# Mutating a nanobody against a Rickettsiales glutaredoxin

A tyrosine in the Cys-Pro-Tyr-Cys motif, the classic glutaredoxin active site, is the landmark of this binding site. The target is a glutaredoxin from a Rickettsiales bacterium, and the binder is a nanobody. Every structure and binding outcome described here is computed, not measured.

Target sequence: MKKISIFTSLICPYCTTAKKVLVEQGHDYREIIVDGDQNSKNIMIKKSGGRKTVPQIFIDDFHIGGCEDLINAVNTGFFDKKINEK

Starting nanobody: QVQLQESGGGLVAAGGSLRLSCAASGNIDYVLSMGWYRQAPGKERELVASITIGGRTKYADSVKGRFTISRDNAKNTVYLAMASLKPEDTAVYYCAALVFQRARGPGSPPTNEDYWGQGTQVTVSS

In silico complex, binder last:
């Protein structure tokens, strides 16, 4: 079963929106808060191919992107396609 | 600066049908979800149906199989097809939308807020 991860900060309006989108689409997710956690931030940067901002959303190791990337992926059906791939 | 405009309410005989619509307009980047709530006299407002930007739906148990929610994302419009109406469906029906607005510059952060219509009366006579 594929797992959704989201890297966030505590004060982050785009993160709040992204989490709300995931919940409303019926998805569980693992939240990784990067505040004061350089190791988690470094993992985010590595997994995203250099993105230093939050949020960043992943399905397993596949990088969906940030908040608007998530909204677009959901709107077009791409998110469901990726999460249901074998 | 976001307005929800409802239409389609009215008086209908039991067993009849109505179709409600609600269009969101104004400063909108995405409508993340839209839905219908209803409130009968002396009762609390309850969810009737909702639909997300990705097309996932929820229905109250009391309307399953009789009501169908749909949306046109290009028009930011939600519809509620109501069939096999019963007197207990009598209520004021409210459109609701969760609207995302991206940041518009310094001091104008992104928002995701709920907006409500003014309500439309549905009355089902026996």
């Amino acid at each position: 079963m594929k797992k959704i991860s989201i890297f966030t900060s505590l004060i982050c309006p785009y993160c709040t929106t992204a989490k709300k989108v995931l919940v409303e689409q019926g998805h569980d997710y693992r939240e990784i808060i990067v505040d004061g956690d350089q190791n988690s931030k470094n993992i985010m940067i590595k997994k995203s191919g250099g993105r230093k901002t939050v949020p960043q959303i992943f399905i397993d190791d596949f990088h969906i992107g940030g908040c608007e990337d998530l909204i677009n992926a959901v709107n077009t059906g791409f998110f469901d396609k990726k999460i249901n791939e074998k | 600066q976001v307005q929800l405009q409802e239409s389609g309410g009215g008086l209908v005989a039991a067993g009849g049908s109505l179709r409600l619509s609600c269009a969101a307009s104004g400063n909108i980047d995405y409508v993340l979800s839209m839905g219908w709530y209803r409130q009968a006299p002396g009762k609390e407002r309850e969810l009737v149906a909702s639909i997300t930007i990705g097309g996932r739906t929820k229905y109250a148990d009391s309307v399953k199989g009789r009501f169908t929610i749909s949306r046109d994302n290009a028009k930011n419009t939600v519809y509620l097809a109501m069939a096999s109406l019963k007197p207990e469906d009598t209520a004021v029906y409210y459109c609701a939308a969760l609207v995302f607005q991206r940041a518009r510059g310094p001091g104008s952060p992104p928002t995701n807020e709920d907006y409500w219509g003014q309500g439309t009366q549905v009355t089902v006579s026996s």

Residues are numbered sequentially along each chain, without an antibody numbering scheme. The site is helical: the nanobody's CDR3 loop covers the target's Tyr14 and its surroundings, CDR1 meets Ile71, and CDR2 reaches Glu24, Gln25 and Asn75. Each candidate mutates the baseline, the best nanobody so far, and is compared with it.

## Arg56 to Phe and Leu98 to Phe

Arg56 in CDR2 rests against the target's Gln25 and hydrogen-bonds to its backbone, while Leu98 in CDR3 lies against the target's Lys20. With both changed to Phe, predicted affinity is lower, and no reliable pose emerges. Aromatic rings may suit these polar surroundings poorly, but neither mutation can be blamed individually.

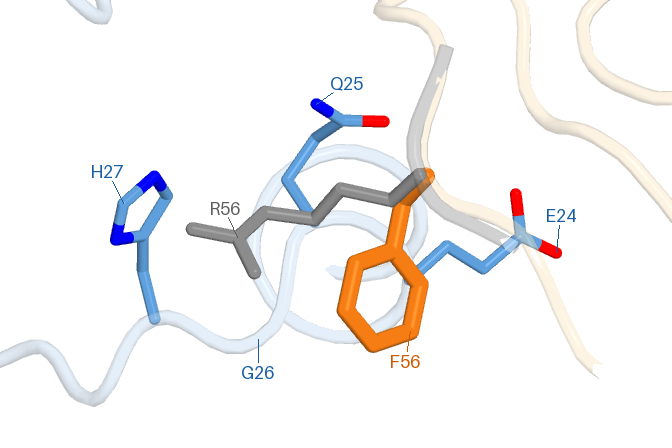
Arg56 to Phe near target Glu24, Gln25, Gly26 and His27, with the old side chain gray, the new one orange and target residues blue. Each close-up shows one of several predicted models, with close polar atoms joined by dashes; the text counts only contacts that most of the models share.

## Phe100 to Tyr

Phe100 in CDR3 nestles among the target's Tyr14, Thr17, Glu68 and Ile71. Adding a hydroxyl makes predicted affinity much lower and leaves the binding geometry uncertain. The ring's tip may lack room for it, or a partner to replace the water it gives up.

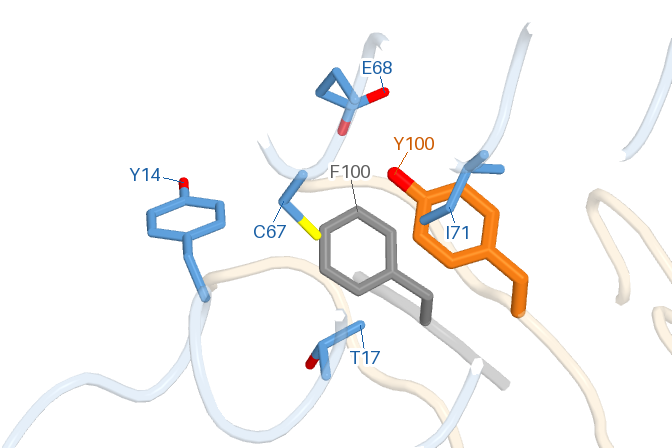
Phe100 to Tyr among target Tyr14, Thr17, Cys67, Glu68 and Ile71.

## Tyr30 to Glu

Tyr30 in CDR1 leans on the target's Ile71 and hydrogen-bonds to Asn72. With Glu, predicted affinity is far lower, and the nanobody cannot be placed with confidence. Losing the ring probably uncovers Ile71, and the negative charge may also disagree with the target's Glu68.

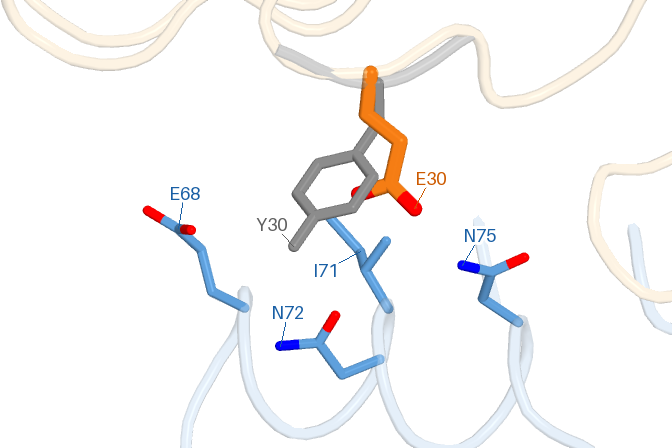
Tyr30 to Glu, laid onto the baseline pose, near target Glu68, Ile71, Asn72 and Asn75.

## Ile53 to Asn

Ile53 in CDR2 sits against the target's Asn75. The Asn candidate has much lower predicted affinity and no dependable pose. Although its neighbour is polar, this position seems to need hydrocarbon bulk, perhaps because the target's Ile71 and Val74 are also near.

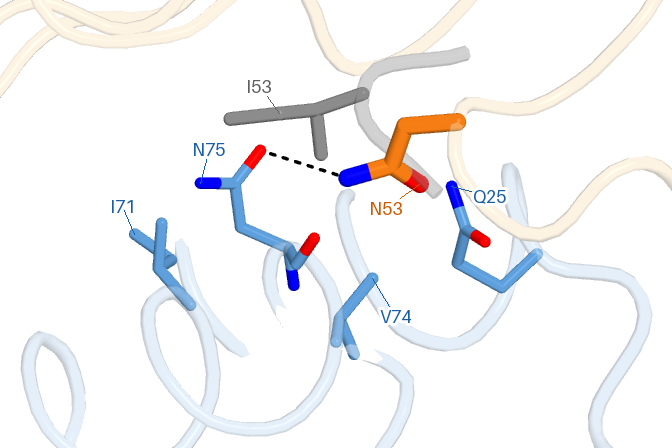
Ile53 to Asn near target Gln25, Ile71, Val74 and Asn75.

## Tyr30 to Met

Met offers a flexible, uncharged chain where Tyr30 meets the target's Ile71 and Asn72. Predicted affinity is far lower, with the pose unresolved. Since Glu and Met both fare badly, charge alone is an unlikely explanation; both lack the flat ring.

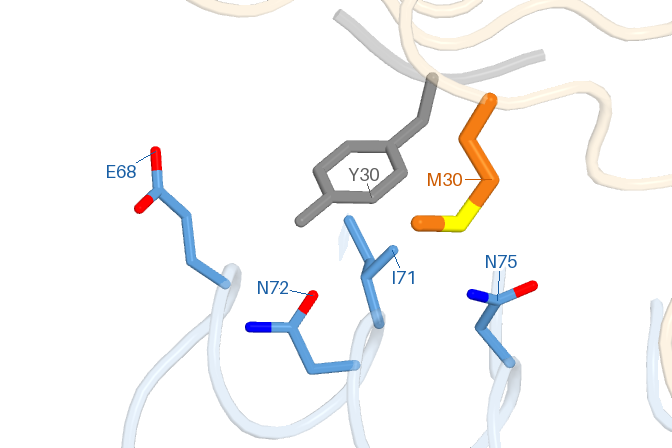
Tyr30 to Met near target Glu68, Ile71, Asn72 and Asn75.

## Thr52 to Ile

Thr52 in CDR2 touches the target's Glu24 and hydrogen-bonds to Gln25. Ile leaves predicted affinity about the same, so the baseline stays.

Ile52 still touches Glu24 but cannot make the hydrogen bond, and the framework's Asn73 loses its bond to the target's Asn75. These losses may be offset elsewhere: the binder's Ile53 backbone now bonds to Gln25, and Tyr30 gains packing and a hydrogen bond with the target's Glu68.

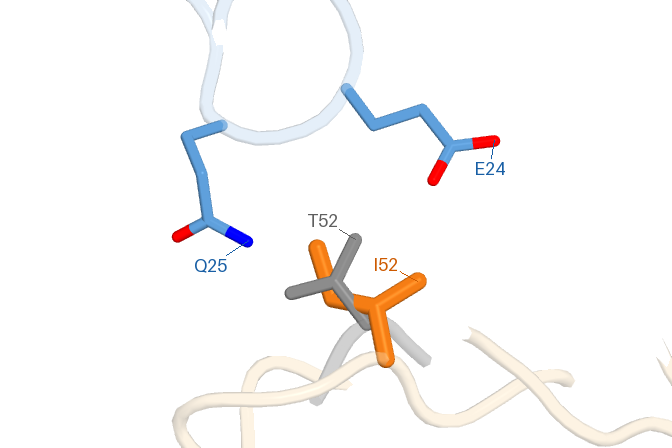
Thr52 to Ile beside target Glu24 and Gln25.

## Arg56 to Asn

Asn shortens the side chain that lies along the target's Gln25 and bonds to its backbone. Predicted affinity is essentially unchanged, and the mutation is not kept. Asn56 only grazes the target's Glu24, Gln25 and Gly26, suggesting that the arginine's contacts contribute little overall.

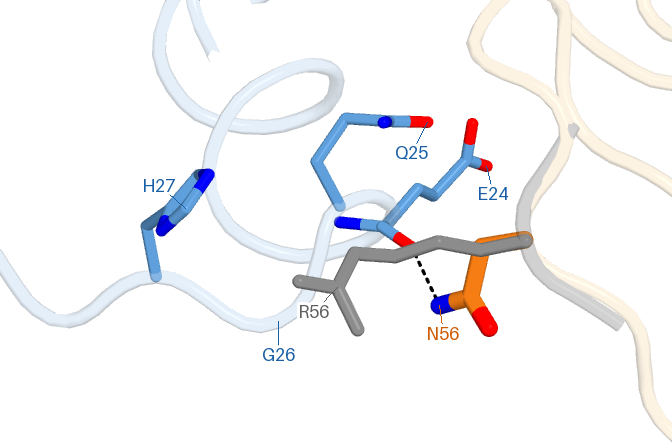
Arg56 to Asn near target Glu24, Gln25, Gly26 and His27.

## Ile53 to Leu and Pro110 to Asn

Ile53 contacts the target's Asn75, and Pro110 in CDR3 rests on the target's Pro13 and Tyr14. Together, Leu and Asn give much lower predicted affinity and no trustworthy pose. Leu moves a branch point, while Asn removes a rigid, nonpolar ring; either could be responsible.

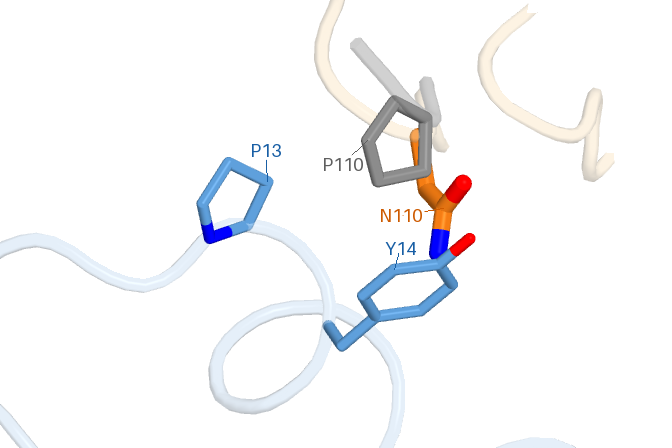
Pro110 to Asn, laid onto the baseline pose, beside target Pro13 and Tyr14.

## Phe100 to Leu and Pro110 to Val

Both original residues touch the target's Tyr14, with Phe100 also reaching Thr17, Glu68 and Ile71, and Pro110 reaching Pro13. For this pair, predicted affinity is far lower and the placement unclear. Both replacements are hydrophobic, so shape probably matters, though their effects cannot be separated.

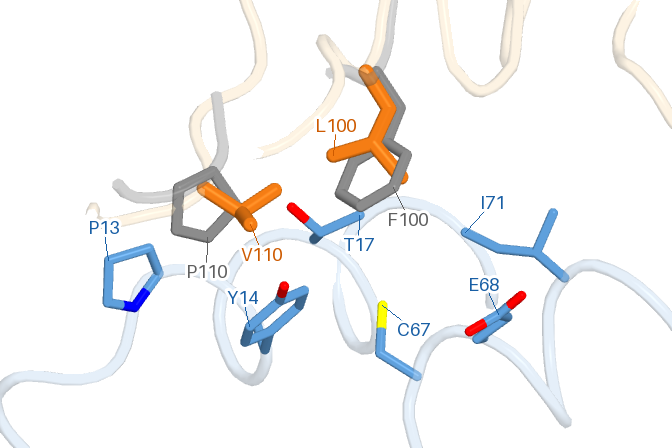
Phe100 to Leu and Pro110 to Val near target Pro13, Tyr14, Thr17, Cys67, Glu68 and Ile71.

## Ala103 to Val

Ala103 in CDR3 hydrogen-bonds through its backbone to the target's Tyr14. Val brings much lower predicted affinity, without a convincing pose. It has the same backbone atoms, so the old contact does not explain this directly; its branched side chain may crowd or reshape the loop.

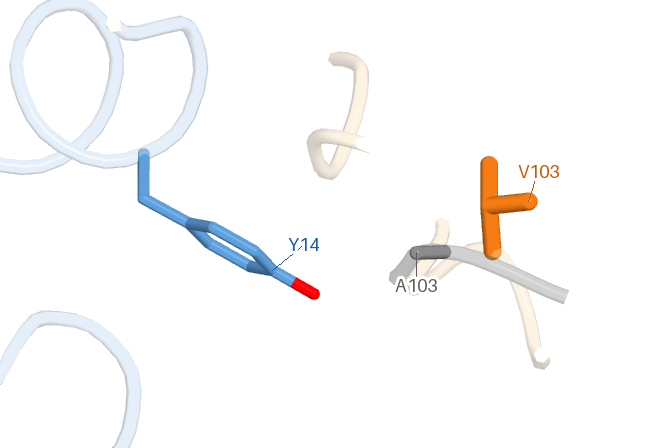
Ala103 to Val, laid onto the baseline pose, beside target Tyr14.

## Pro110 to Leu

Here only Pro110, the binder's contact with target Pro13 and Tyr14, changes. Predicted affinity is far lower, and no pose is well supported. Proline restricts its own backbone and often stacks well against aromatic rings, advantages that Leu, Val and Asn would all give up.

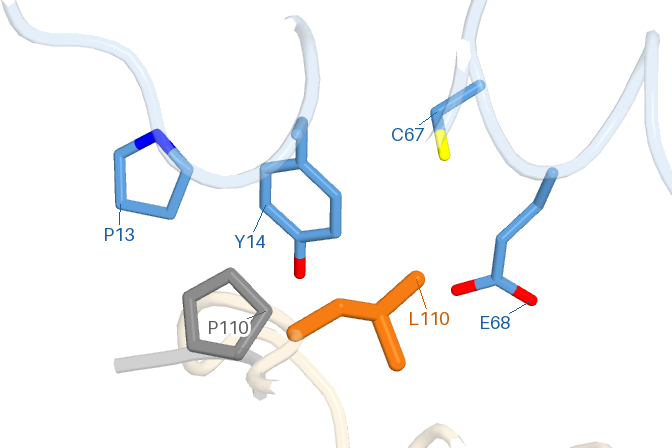
Pro110 to Leu, laid onto the baseline pose, near target Pro13, Tyr14, Cys67 and Glu68.

## Leu98 to Ile

Leu98, lying against the target's Lys20, becomes its isomer. There is little change in predicted affinity, and the baseline stands. Ile98 no longer packs against Lys20 and just brushes the target's Glu24, so that hydrophobic contact appears dispensable.

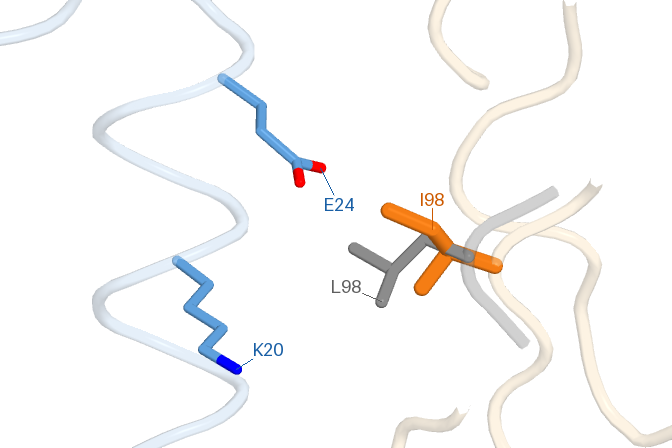
Leu98 to Ile near target Lys20 and Glu24.

## Ile53 to Thr

Thr keeps the branching of Ile53, next to the target's Asn75, but is smaller and polar. The result is much lower predicted affinity and an uncertain pose. As with Asn, lost nonpolar bulk is a plausible cause.

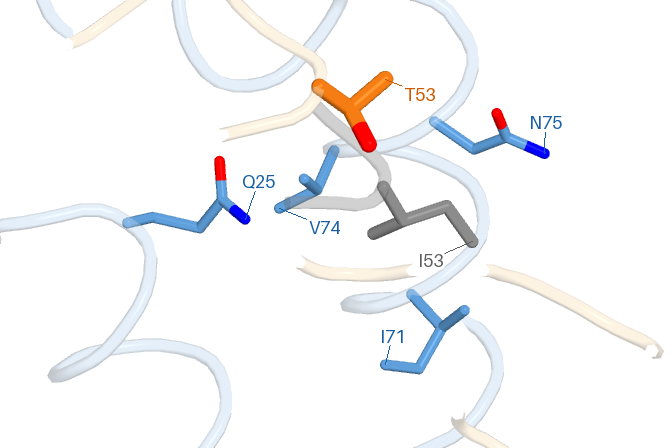
Ile53 to Thr near target Gln25, Ile71, Val74 and Asn75.

## Gly54 to Val

Gly54 in CDR2 makes only glancing contact with the target's Gln25 and Val74. With Val, predicted affinity is far lower and no credible pose is found. There may be no room for a side chain, or the loop may need backbone angles that glycine adopts most easily.

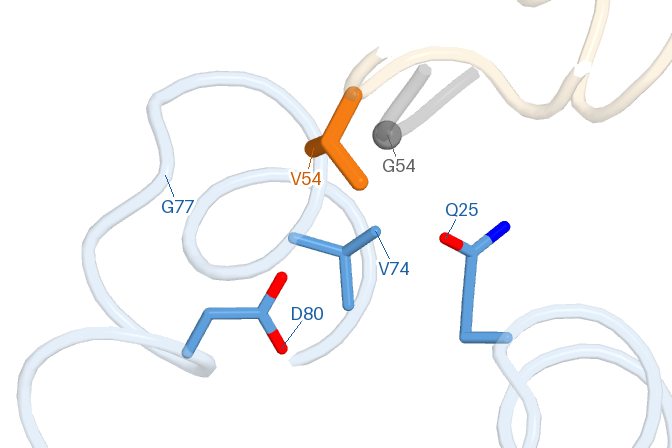
Gly54 to Val near target Gln25, Val74, Gly77 and Asp80.

## Tyr30 to Leu

Leu puts a branched hydrocarbon where Tyr30 meets the target's Ile71 and Asn72. Much lower predicted affinity follows, with no reliable placement. Glu, Met and Leu now point the same way: tyrosine's ring, its hydroxyl, or both seem to be needed.

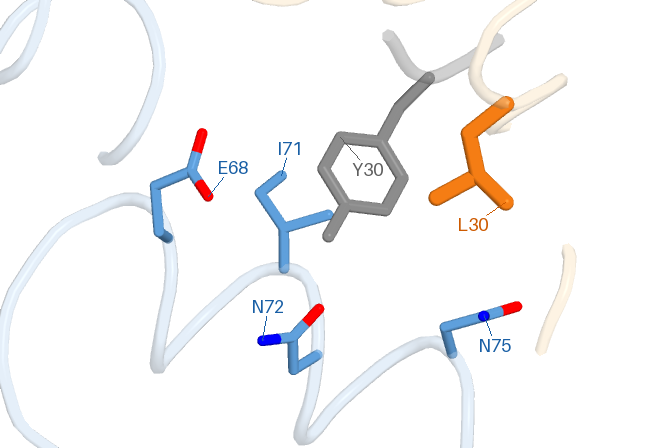
Tyr30 to Leu near target Glu68, Ile71, Asn72 and Asn75.

## Leu98 to Asp

Asp places a negative charge where Leu98 touches the target's Lys20. Predicted affinity is higher, and this candidate becomes the baseline.

Asp98 forms a salt bridge with Lys20, and the binder's Tyr30 gains packing against the target's Glu68. The target's Glu24 carries a like charge close to Asp98, but the attraction apparently outweighs that repulsion. Pairing with the lysine's charge seems more useful than covering its hydrocarbon stem.

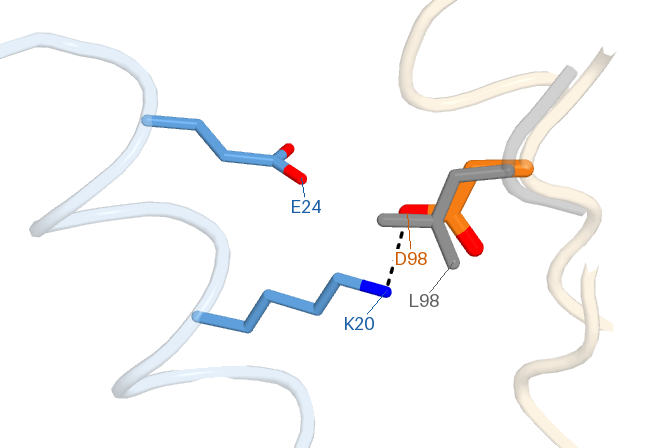
Leu98 to Asp near target Lys20 and Glu24.

## Asn112 to Asp

Asn112 in CDR3 lightly touches the target's Thr17 and Lys20. On changing it to Asp, predicted affinity is far lower, so the baseline keeps Asn. The nanobody adopts a different pose, in which Asp112 merely skims the target's Asn72. The contacts do not explain the shift, though a second acid near Lys20 might compete with the binder's Asp98.

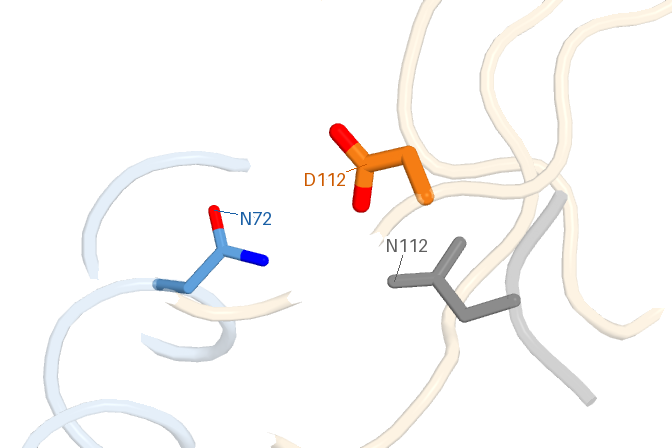
Asn112 to Asp near target Asn72, with the old binder laid onto the new pose.

## Thr52 to Lys and Arg56 to Ile

Thr52 touches the target's Glu24, and both it and Arg56 hydrogen-bond to Gln25. This candidate has higher predicted affinity, and both mutations join Asp98 in the baseline.

Lys52 lies against Glu24, without a modelled salt bridge, and Ile56 against Gln25. The binder's Ile53 gains a backbone hydrogen bond to Gln25 and packing against the target's Ile71 and Val74, while the binder's Leu32 leaves the target's Val21. Better seating of CDR2 may explain the gain, but neither mutation is tested alone.

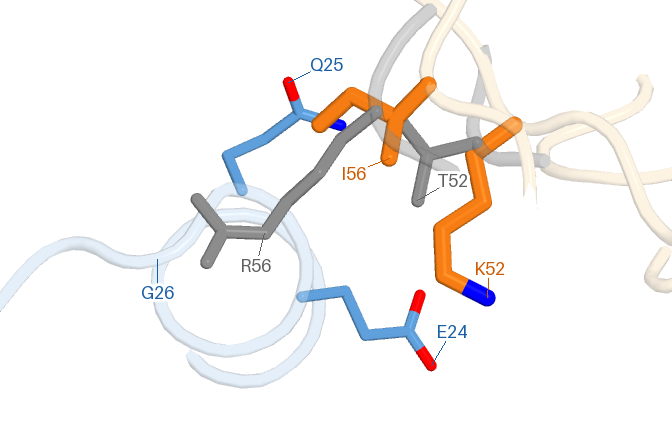
Thr52 to Lys and Arg56 to Ile near target Glu24, Gln25 and Gly26.

## Arg102 to Leu

Arg102 in CDR3 forms a salt bridge with the target's Glu68. Predicted affinity is higher with Leu, which is carried forward.

Leu102 packs against the target's Tyr14 and Glu68, while the binder's Tyr30 loses its hydrogen bond and packing with the target's Asn72. Exposed salt bridges compete with water, so covering the Tyr14 ring may be worth more than the lost charge pair.

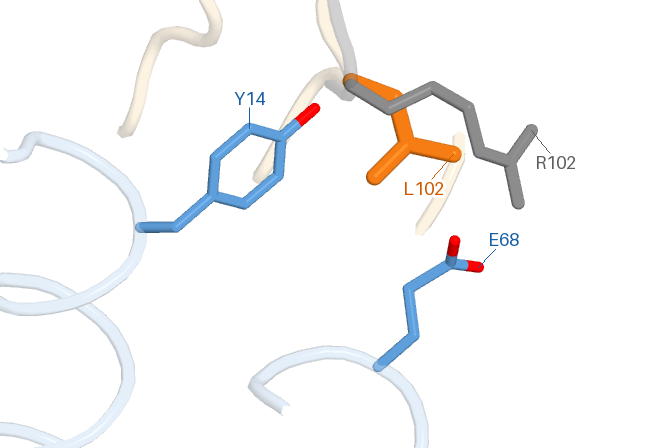
Arg102 to Leu beside target Tyr14 and Glu68.

## What this target wants from a binder

The best design carries Lys52, Ile56, Asp98 and Leu102. Its predicted affinity is much higher than the starting nanobody's, and its interface is modelled with confidence.

Final nanobody: QVQLQESGGGLVAAGGSLRLSCAASGNIDYVLSMGWYRQAPGKERELVASIKIGGITKYADSVKGRFTISRDNAKNTVYLAMASLKPEDTAVYYCAADVFQLARGPGSPPTNEDYWGQGTQVTVSS

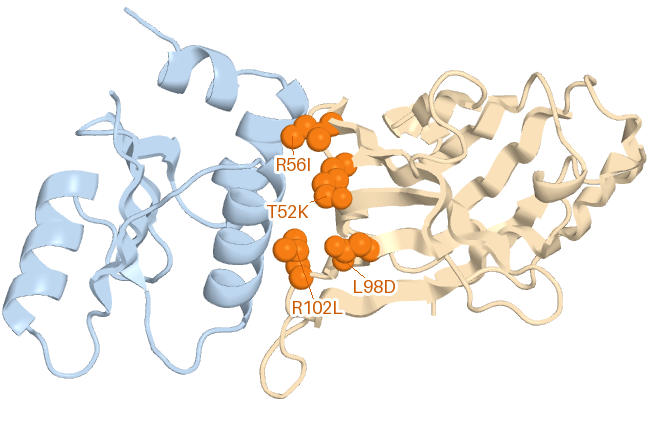
The final complex, with the target pale blue, the binder pale orange and side chains that differ from the start as orange spheres.

The predictions favor closely fitted nonpolar groups around the target's Tyr14: the binder's Phe100, Leu102 and Pro110, with a small Ala103 supplying a backbone hydrogen bond. Over the target's Ile71 they favor Tyr30, which now hydrogen-bonds to Glu68, and Ile53, which also reaches Val21, Val74 and Asn75, with Gly54 kept beside it.

At the target's Lys20, the preferred combination is an acid at binder position 98 and a neutral Asn112, which hydrogen-bonds to that lysine in the final model. Positions 52 and 56, facing the target's Glu24 and Gln25, are more tolerant, with Lys and Ile favored as a pair.

The predictions argue against replacing the rings of Tyr30 or Pro110, adding a hydroxyl to Phe100, putting small polar residues at 53, enlarging 54 or 103 to Val, and placing a second acid at 112.